# Reshaping a nanobody against a CdiI immunity protein

A tyrosine stands out on the helical face of the target, a CdiI immunity protein domain-containing protein from Erwiniaceae, amid valines and side chains of both charges.

Target sequence: MDKININELDSMIYVYFGPNYTDFEPGHEIEPKIEAWLSWAGKGNKYALVDDIDLFLSECEDVEEDFAERYKGAFVPKLWGTTALEFLQLVRDRTVQSVKTL

Starting nanobody (VHH): QVQLVESGGGLVQPGGSLRLSCAASGFNFKYQSMNWVRQPPGKGLEWVSDIEPFKTFTTYADSVEGRFTIIRDNDKKMVYLQMTSLKTEDTAVYYCARGFLTREYFYERGGSFYEGQGTQVTVSS

In silico complex, binder last:
Amino acid sequence: MDKININELDSMIYVYFGPNYTDFEPGHEIEPKIEAWLSWAGKGNKYALVDDIDLFLSECEDVEEDFAERYKGAFVPKLWGTTALEFLQLVRDRTVQSVKTL
Amino acid sequence: QVQLVESGGGLVQPGGSLRLSCAASGFNFKYQSMNWVRQPPGKGLEWVSDIEPFKTFTTYADSVEGRFTIIRDNDKKMVYLQMTSLKTEDTAVYYCARGFLTREYFYERGGSFYEGQGTQVTVSS
Repeated sequence: MDKININELDSMIYVYFGPNYTDFEPGHEIEPKIEAWLSWAGKGNKYALVDDIDLFLSECEDVEEDFAERYKGAFVPKLWGTTALEFLQLVRDRTVQSVKTL
Repeated sequence: QVQLVESGGGLVQPGGSLRLSCAASGFNFKYQSMNWVRQPPGKGLEWVSDIEPFKTFTTYADSVEGRFTIIRDNDKKMVYLQMTSLKTEDTAVYYCARGFLTREYFYERGGSFYEGQGTQVTVSS
């Protein structure tokens, strides 16, 4: 799990949901953070994010445990009122919508 | 081992209808984007349609929009392509494919996304 290359997902999580989560969007709500990332991201970033989410989900044995192990000390989904799977589904759905509804 | 088994093709007259099926196994179907692609005689692969796993977003190639409908059944691990108003240019071997794609992304990635034997659709008078 920790050896897969999911740099786009890692970067999005650490920037918008990590210890300095107010730096680029000044709230603690998931959807505004996702929208801030989408506003910044180009098409290539969005393709990469969806591919990274899909790679993570395909390689994990237990989504909640593997997500928690990877992002411990930075992002704990329960503290944001969500689960790892719900979070990943939401980010993926919004990103797919962004690239497909043009 | 991943398996995608296409079926439901056949010979049909222009203006006719067919429903293709794709039976999937060997992967977590409910988390995967699914696609239909096709190969017309003597040509390369052509992306036809996709359907997303969580919310039902679907997109279609311009040449089939309004005539074809992609459907998924997560409980049965099936993808379908409902085809209506068929034209001779729809003649092809049809494949289902797994993985996230868009029209642009399919061709950027080289257009080689299928794993099954396909099912032949022939539209002819």

Every structure and binding outcome here was predicted by computation, and none was measured. Numbering runs sequentially along each chain, with no antibody scheme. All mutations were in the nanobody, and each design was made from, and compared with, the best so far, called the parent sequence.

## Design 1: E52Y, F57L, F100Y

Nanobody E52 formed salt bridges with target R92 and K100, F57 lay against target V96 and Q97, and F100 nestled among target Y47, V50 and V96. Think of these mutations as a large downgrade to predicted binding.

No reliable pose emerged, and the parent sequence stayed. Removing an acid from between two basic residues was plausibly costly, as was adding a hydroxyl beside the valines, but neither was tested alone.

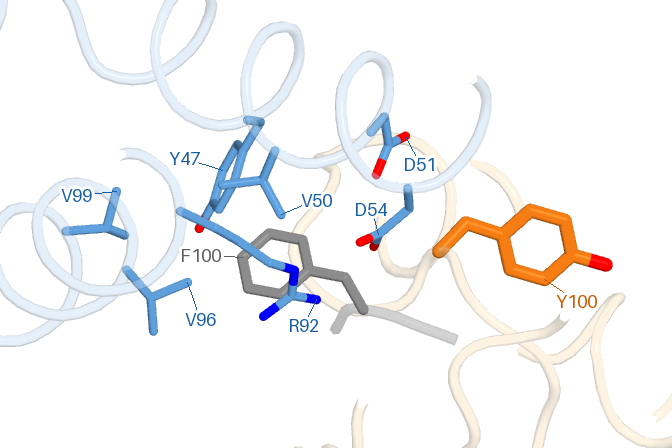
F100Y near target Y47, V50 and V96, with the old side chain gray, the new one orange and target residues blue. The close-ups each come from a single predicted structure, whose polar contacts are dashed; the text goes by what most predictions agree on, which may be fewer bonds.

## Design 2: F100N, L101F, Y105A

Nanobody F100 occupied the target's tyrosine and valine patch, L101 grazed target K100, and Y105 leaned on target Y47 while hydrogen bonding to D51. Here was the call: predicted binding was sharply down.

The nanobody could not be placed with confidence, and the design was dropped. Replacing two rings with smaller side chains probably stripped away much of the packing around target Y47.

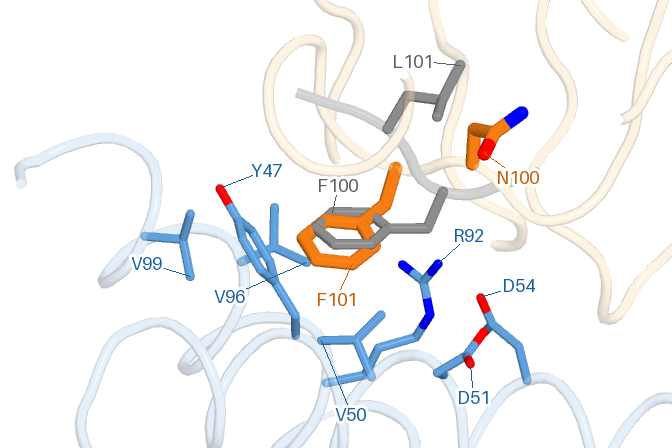
F100N and L101F beside target Y47, V50, V96 and V99.

## Design 3: F54N, T59Y, Y105I

Nanobody F54 rested on target Q89, R92 and D93, T59 met target K100, and Y105 engaged target Y47 and D51. Introducing these mutations was predicted to lower binding greatly.

The pose was uncertain, and nothing was kept. Asparagine lacks a ring's broad surface and isoleucine has no side-chain hydrogen bond to offer target D51, so either could have contributed.

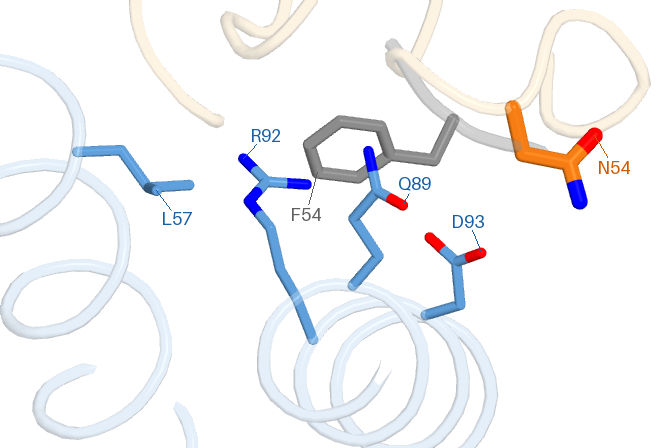
F54N among target L57, Q89, R92 and D93.

## Design 4: E104L, Y105R, F113T

Nanobody E104 made a salt bridge with target K43, Y105 contacted target Y47 and D51, and F113 had no lasting contact. After these mutations, the computed affinity was higher, and the design became the parent sequence.

R105 still lay against target Y47 and now formed a salt bridge with D51. Arginine likely suited this spot because it combines a flat packing surface with a positive charge. L104 only brushed target Y47 and L102, and T113 stayed clear. Elsewhere, nanobody F54 reached target L57, while F57 left target V96. The gain belonged to the three mutations together.

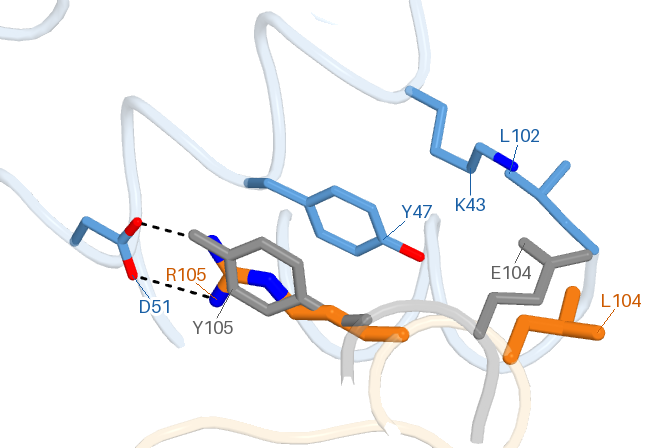
Y105R and E104L with target K43, Y47, D51 and L102.

## Design 5: F57T, R105E, R109I

Nanobody F57 now sat on target D93 and Q97, R105 paired with target D51, and R109 skimmed that same aspartate. Think of this set as a severe downgrade to modelled binding.

No dependable pose was found, so the parent sequence remained. A likely cause was electrostatic: two positive charges disappeared from around target D51, and a negative one arrived.

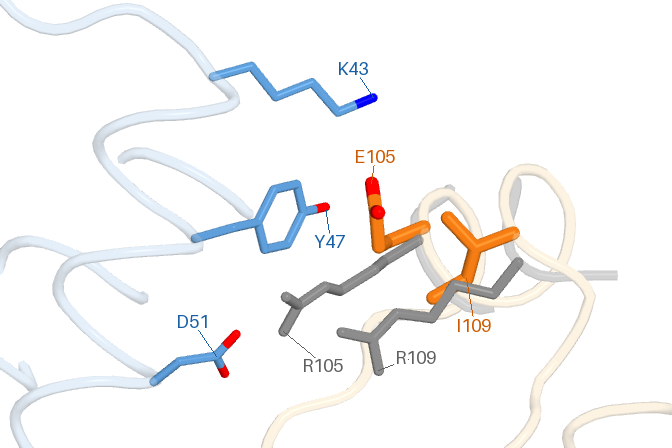
R105E and R109I near target K43, Y47 and D51.

## Design 6: P53L, T59V, F100M

Nanobody P53 touched target R92, T59 touched target K100, and F100 spanned target Y47, V50, V96 and V99. The call here was that predicted binding went down, and the design was set aside.

L53 and V59 kept their predecessors' partners, but M100 reached only target Y47 and V50. Nanobody K55 also lost its packing on target D93, as did F57 on target Q97. A slender, flexible methionine probably covered the valines less well than a ring.

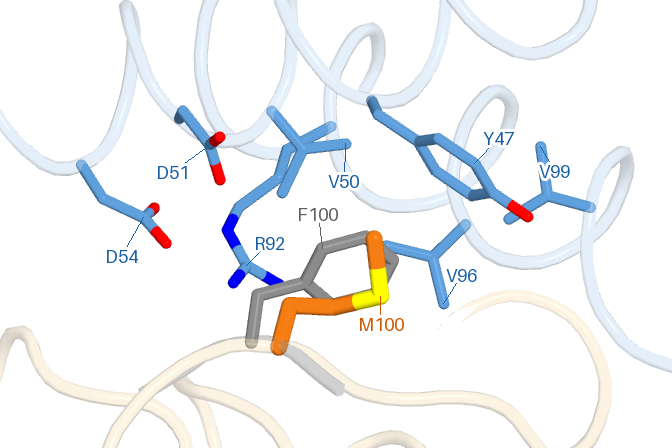
F100M amid target Y47, V50, V96 and V99.

## Design 7: F100D, L101Y, L104Q

Nanobody F100 covered the target's nonpolar patch, L101 had no persistent partner, and L104 lightly met target Y47 and L102. Introducing this trio was expected to weaken binding drastically.

It yielded no trustworthy pose and was discarded. F100D was the natural suspect, since pressing a charge against valines removes its water without supplying a partner.

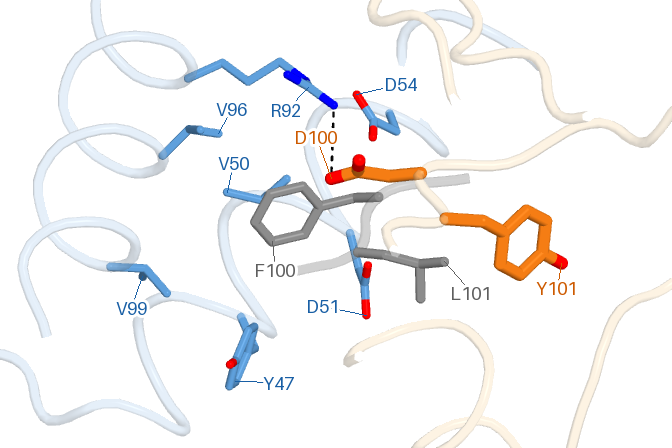
F100D and L101Y with target Y47, V50, D54 and V96.

## Design 8: F54N, F100V, R105L

Nanobody F54 lay across target L57, Q89 and R92, F100 covered target Y47 and the valines, and R105 bridged to target D51. After these mutations, the predicted affinity was far lower.

The complex could not be modelled confidently, and the parent sequence stood. Two rings and a charge vanished at once, which probably weakened several parts of the interface.

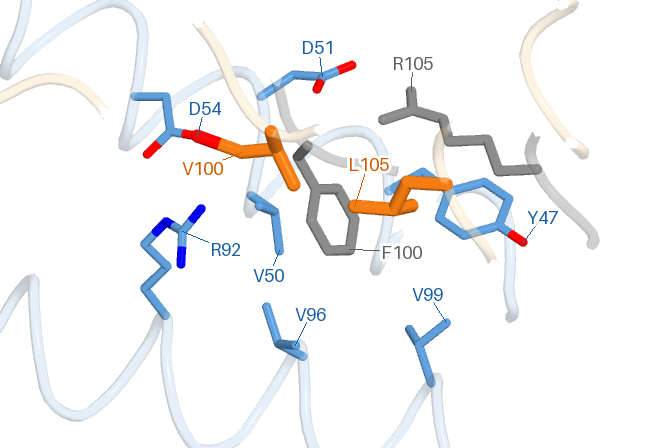
F100V and R105L beside target Y47, V50, D51 and V96.

## Design 9: Y31N, F57T, T102S

Nanobody Y31 pressed against target L57 and L85, F57 against target D93 and Q97, and T102 against target K100. Think of these mutations as an upgrade to predicted binding. All three entered the parent sequence.

N31 just skimmed target D54 and L57, T57 had no regular contact, and S102 still met target K100. Nanobody E108, though unchanged, gained packing and a hydrogen bond with target Y47. Shedding bulk may have let the nanobody settle toward that tyrosine, but contacts at the mutated positions did not themselves explain the gain.

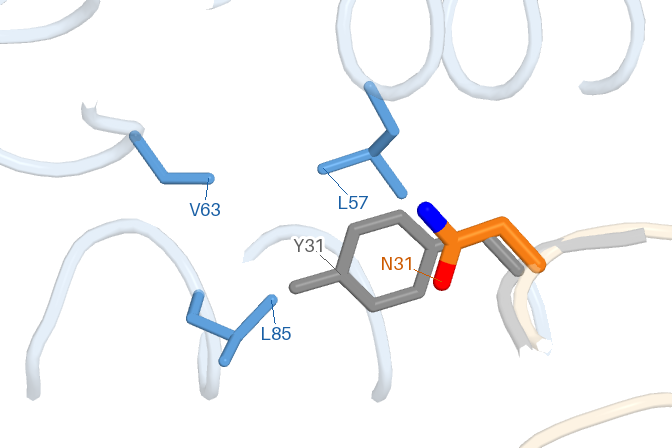
Y31N near target L57, V63 and L85.

## Design 10: N31Y, F54N, L104E

Nanobody N31 grazed target D54 and L57, F54 covered target L57, Q89 and R92, and L104 brushed target K43 and Y47. Here was the computed call: binding was far down, and the design was not kept.

Y31 regained target L57 and L85, and E104 recovered the salt bridge with target K43, but N54 scarcely reached target D93. Among other shifts, nanobody N28 hydrogen bonded to the backbone of target L57, and S102 replaced E108 as a partner of target Y47. The added contacts apparently could not offset the losses at nanobody positions 54 and 108.

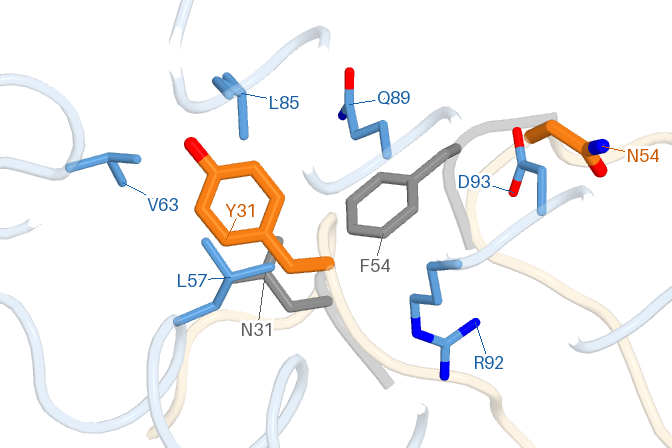
N31Y and F54N with target L57, L85, Q89, R92 and D93.

## Design 11: D50Q, T59Q, E108W

Nanobody D50 and T59 held target K100 by a salt bridge and a hydrogen bond, respectively, while E108 bridged to target K43 and hydrogen bonded to Y47. Introducing these mutations lowered modelled binding steeply.

No credible pose appeared, and the parent sequence was retained. Both target lysines lost an acidic partner, a plausible cause, and tryptophan may also have been too bulky.

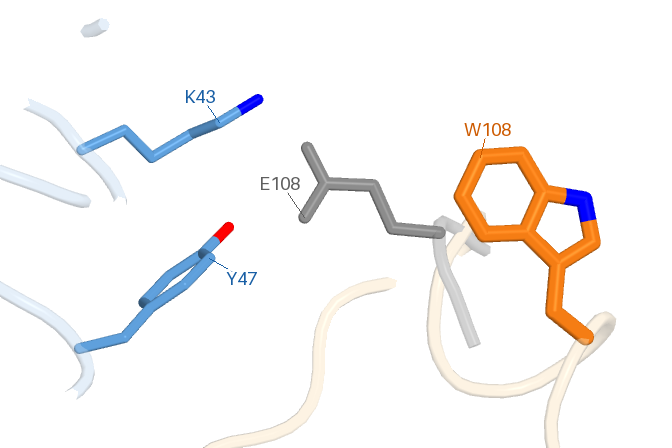
E108W beside target K43 and Y47, with the variant laid onto the earlier design's pose.

## Design 12: D50E, F54L, K55N

Nanobody D50 paired with target K100, F54 rested on target L57, Q89 and R92, and K55 made glancing contact with target D93. After these mutations, the expected affinity was much lower.

The binding mode was unresolved, and the design was dropped. Although D50E preserved charge and F54L preserved hydrophobicity, both altered shape, which may have spoiled the fit.

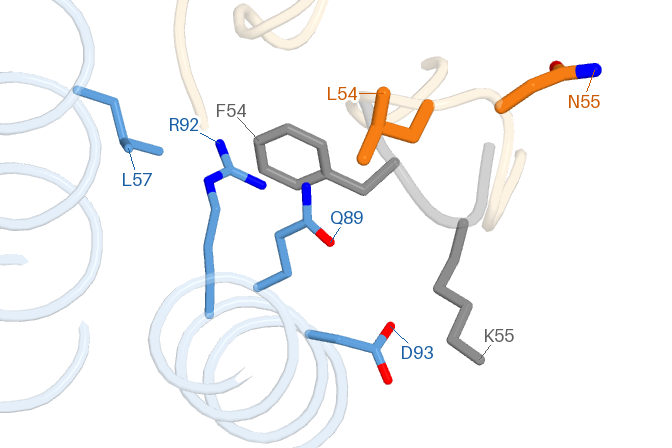
F54L and K55N near target L57, Q89, R92 and D93, with the variant superimposed on the earlier design's pose.

## Design 13: N31Y, S33A, R103P

Nanobody N31 skirted target D54 and L57, S33 hydrogen bonded to target R92, and R103 had no stable contact. Think of this combination as a major downgrade to computed binding. It was not carried forward.

Y31 lay against target L57, V63 and L85, A33 hardly met target R92, and P103 stayed clear. As in design 10, tyrosine's return came with nanobody N28 bonding to the target L57 backbone and E108 leaving target Y47. S102 again lost target K100. The ring may have tilted the nanobody, though proline could also have distorted its own loop.

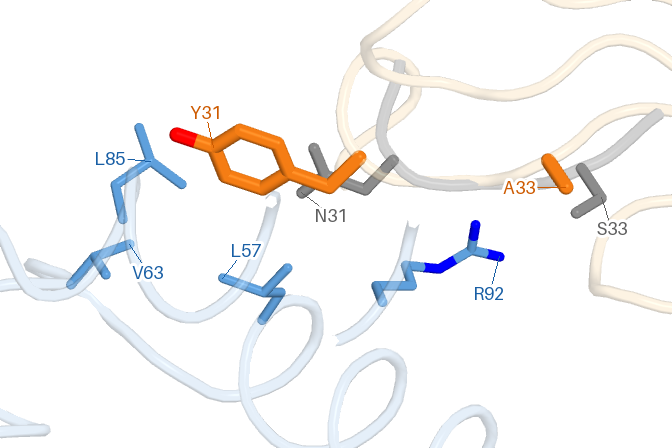
N31Y and S33A with target L57, V63, L85 and R92.

## Design 14: E52A, P53E, F54Y

Nanobody E52, P53 and F54 all contacted target R92, with E52 forming salt bridges to both it and target K100. The call for this set was that predicted binding fell heavily.

No convincing pose remained, and the parent sequence was unchanged. An acid moved one position along probably could not reach both basic partners, and losing proline may have loosened the loop.

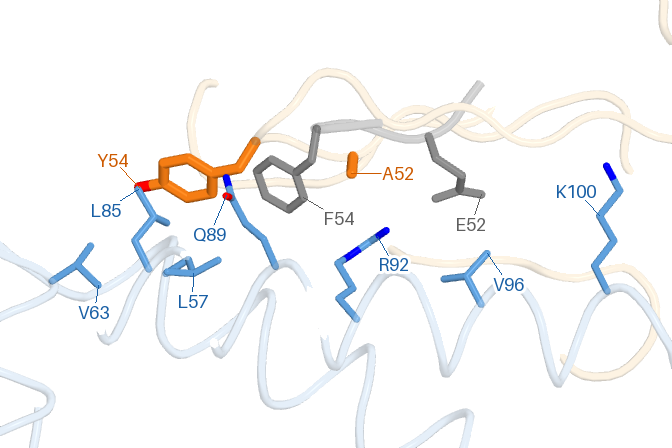
F54Y and E52A among target L57, Q89, R92, V96 and K100.

## Design 15: Q32L, S33A, E108D

Nanobody Q32 grazed target D54, S33 hydrogen bonded to target R92, and E108 engaged target K43 and Y47. Introducing these mutations was predicted to raise binding, and the design became the parent sequence.

L32 packed against target D54, while A33 gave up the hydrogen bond. D108 no longer packed against target Y47 but kept its hydrogen bond there and the salt bridge to target K43. Nanobody L104 also settled onto target L102. Added packing and a shorter, less flexible acid may both have helped. The presence of S33A here suggested that the other mutations had caused the decline in design 13.

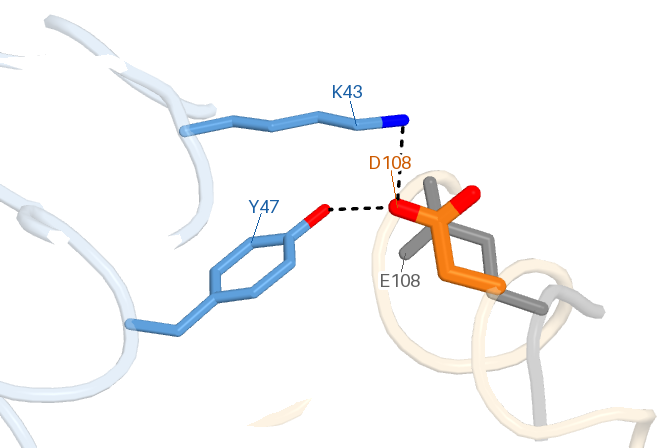
E108D beside target K43 and Y47.

## Design 16: L32I, F54N, D108E

Nanobody L32 met target D54, F54 spanned target L57, Q89 and R92, and D108 linked target K43 and Y47. After these mutations, the modelled affinity was far lower.

The pose was unreliable, and the design was discarded. Glutamate had been compatible with position 108 before, so suspicion fell mainly on F54N, although L32I could not be excluded.

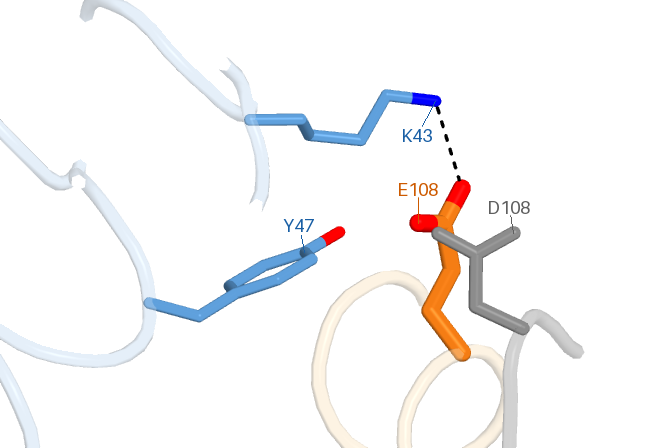
D108E beside target K43 and Y47.

## Design 17: F54L, L104Y, R105Y

Nanobody F54 lay on target L57, Q89 and R92, L104 on target L102, and R105 on target Y47 while pairing with D51. Here was the call: expected binding was down by a wide margin.

The nanobody found no well-defined placement, and the parent sequence stayed. Losing the ring at 54 together with the charge at 105 was a plausible explanation.

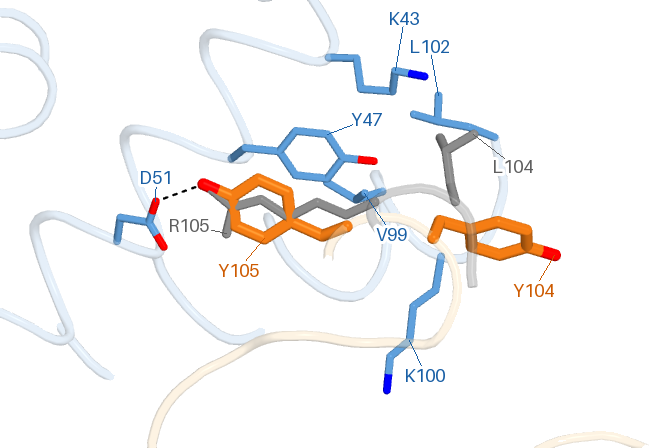
L104Y and R105Y with target K43, Y47, D51 and L102.

## What this target wants from a binder

Design 15 was the best overall, with far better predicted binding than the start and a confidently modelled interface. It carried Y31N, Q32L, S33A, F57T, T102S, E104L, Y105R, E108D and F113T.

Final sequence: QVQLVESGGGLVQPGGSLRLSCAASGFNFKNLAMNWVRQPPGKGLEWVSDIEPFKTTTTYADSVEGRFTIIRDNDKKMVYLQMTSLKTEDTAVYYCARGFLSRLRFYDRGGSTYEGQGTQVTVSS

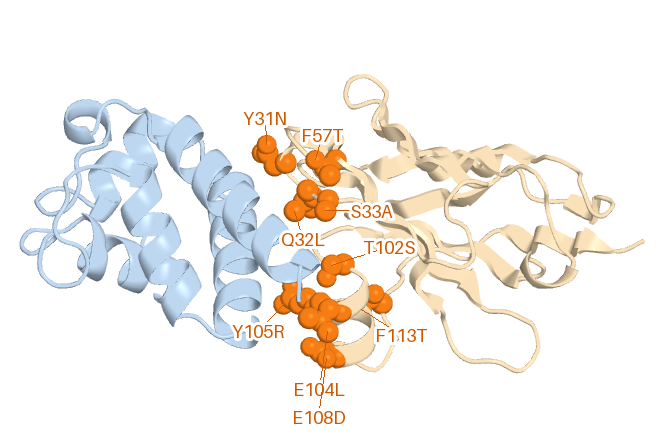
The whole final complex, with the target pale blue, the nanobody pale orange and side chains that differ from the start as orange spheres.

The predictions favored two phenylalanine anchors: nanobody F100 on target Y47, V50, V96 and V99, and nanobody F54 on target L57, Q89 and R92. Around them, they favored complementary charges, with nanobody D50 facing target K100, E52 between target R92 and K100, R105 facing target D51, and D108 linking target K43 and Y47. Leucines at nanobody positions 32 and 104 added packing, while small polar residues sufficed at 31, 57 and 102.

Because mutations always came in threes, each single-position preference remained an inference. Taken together, the predictions argued against replacing either phenylalanine, even conservatively, disturbing the acids at 50 and 52, placing an acid opposite target D51, or restoring tyrosine at nanobody position 31 merely to add contacts.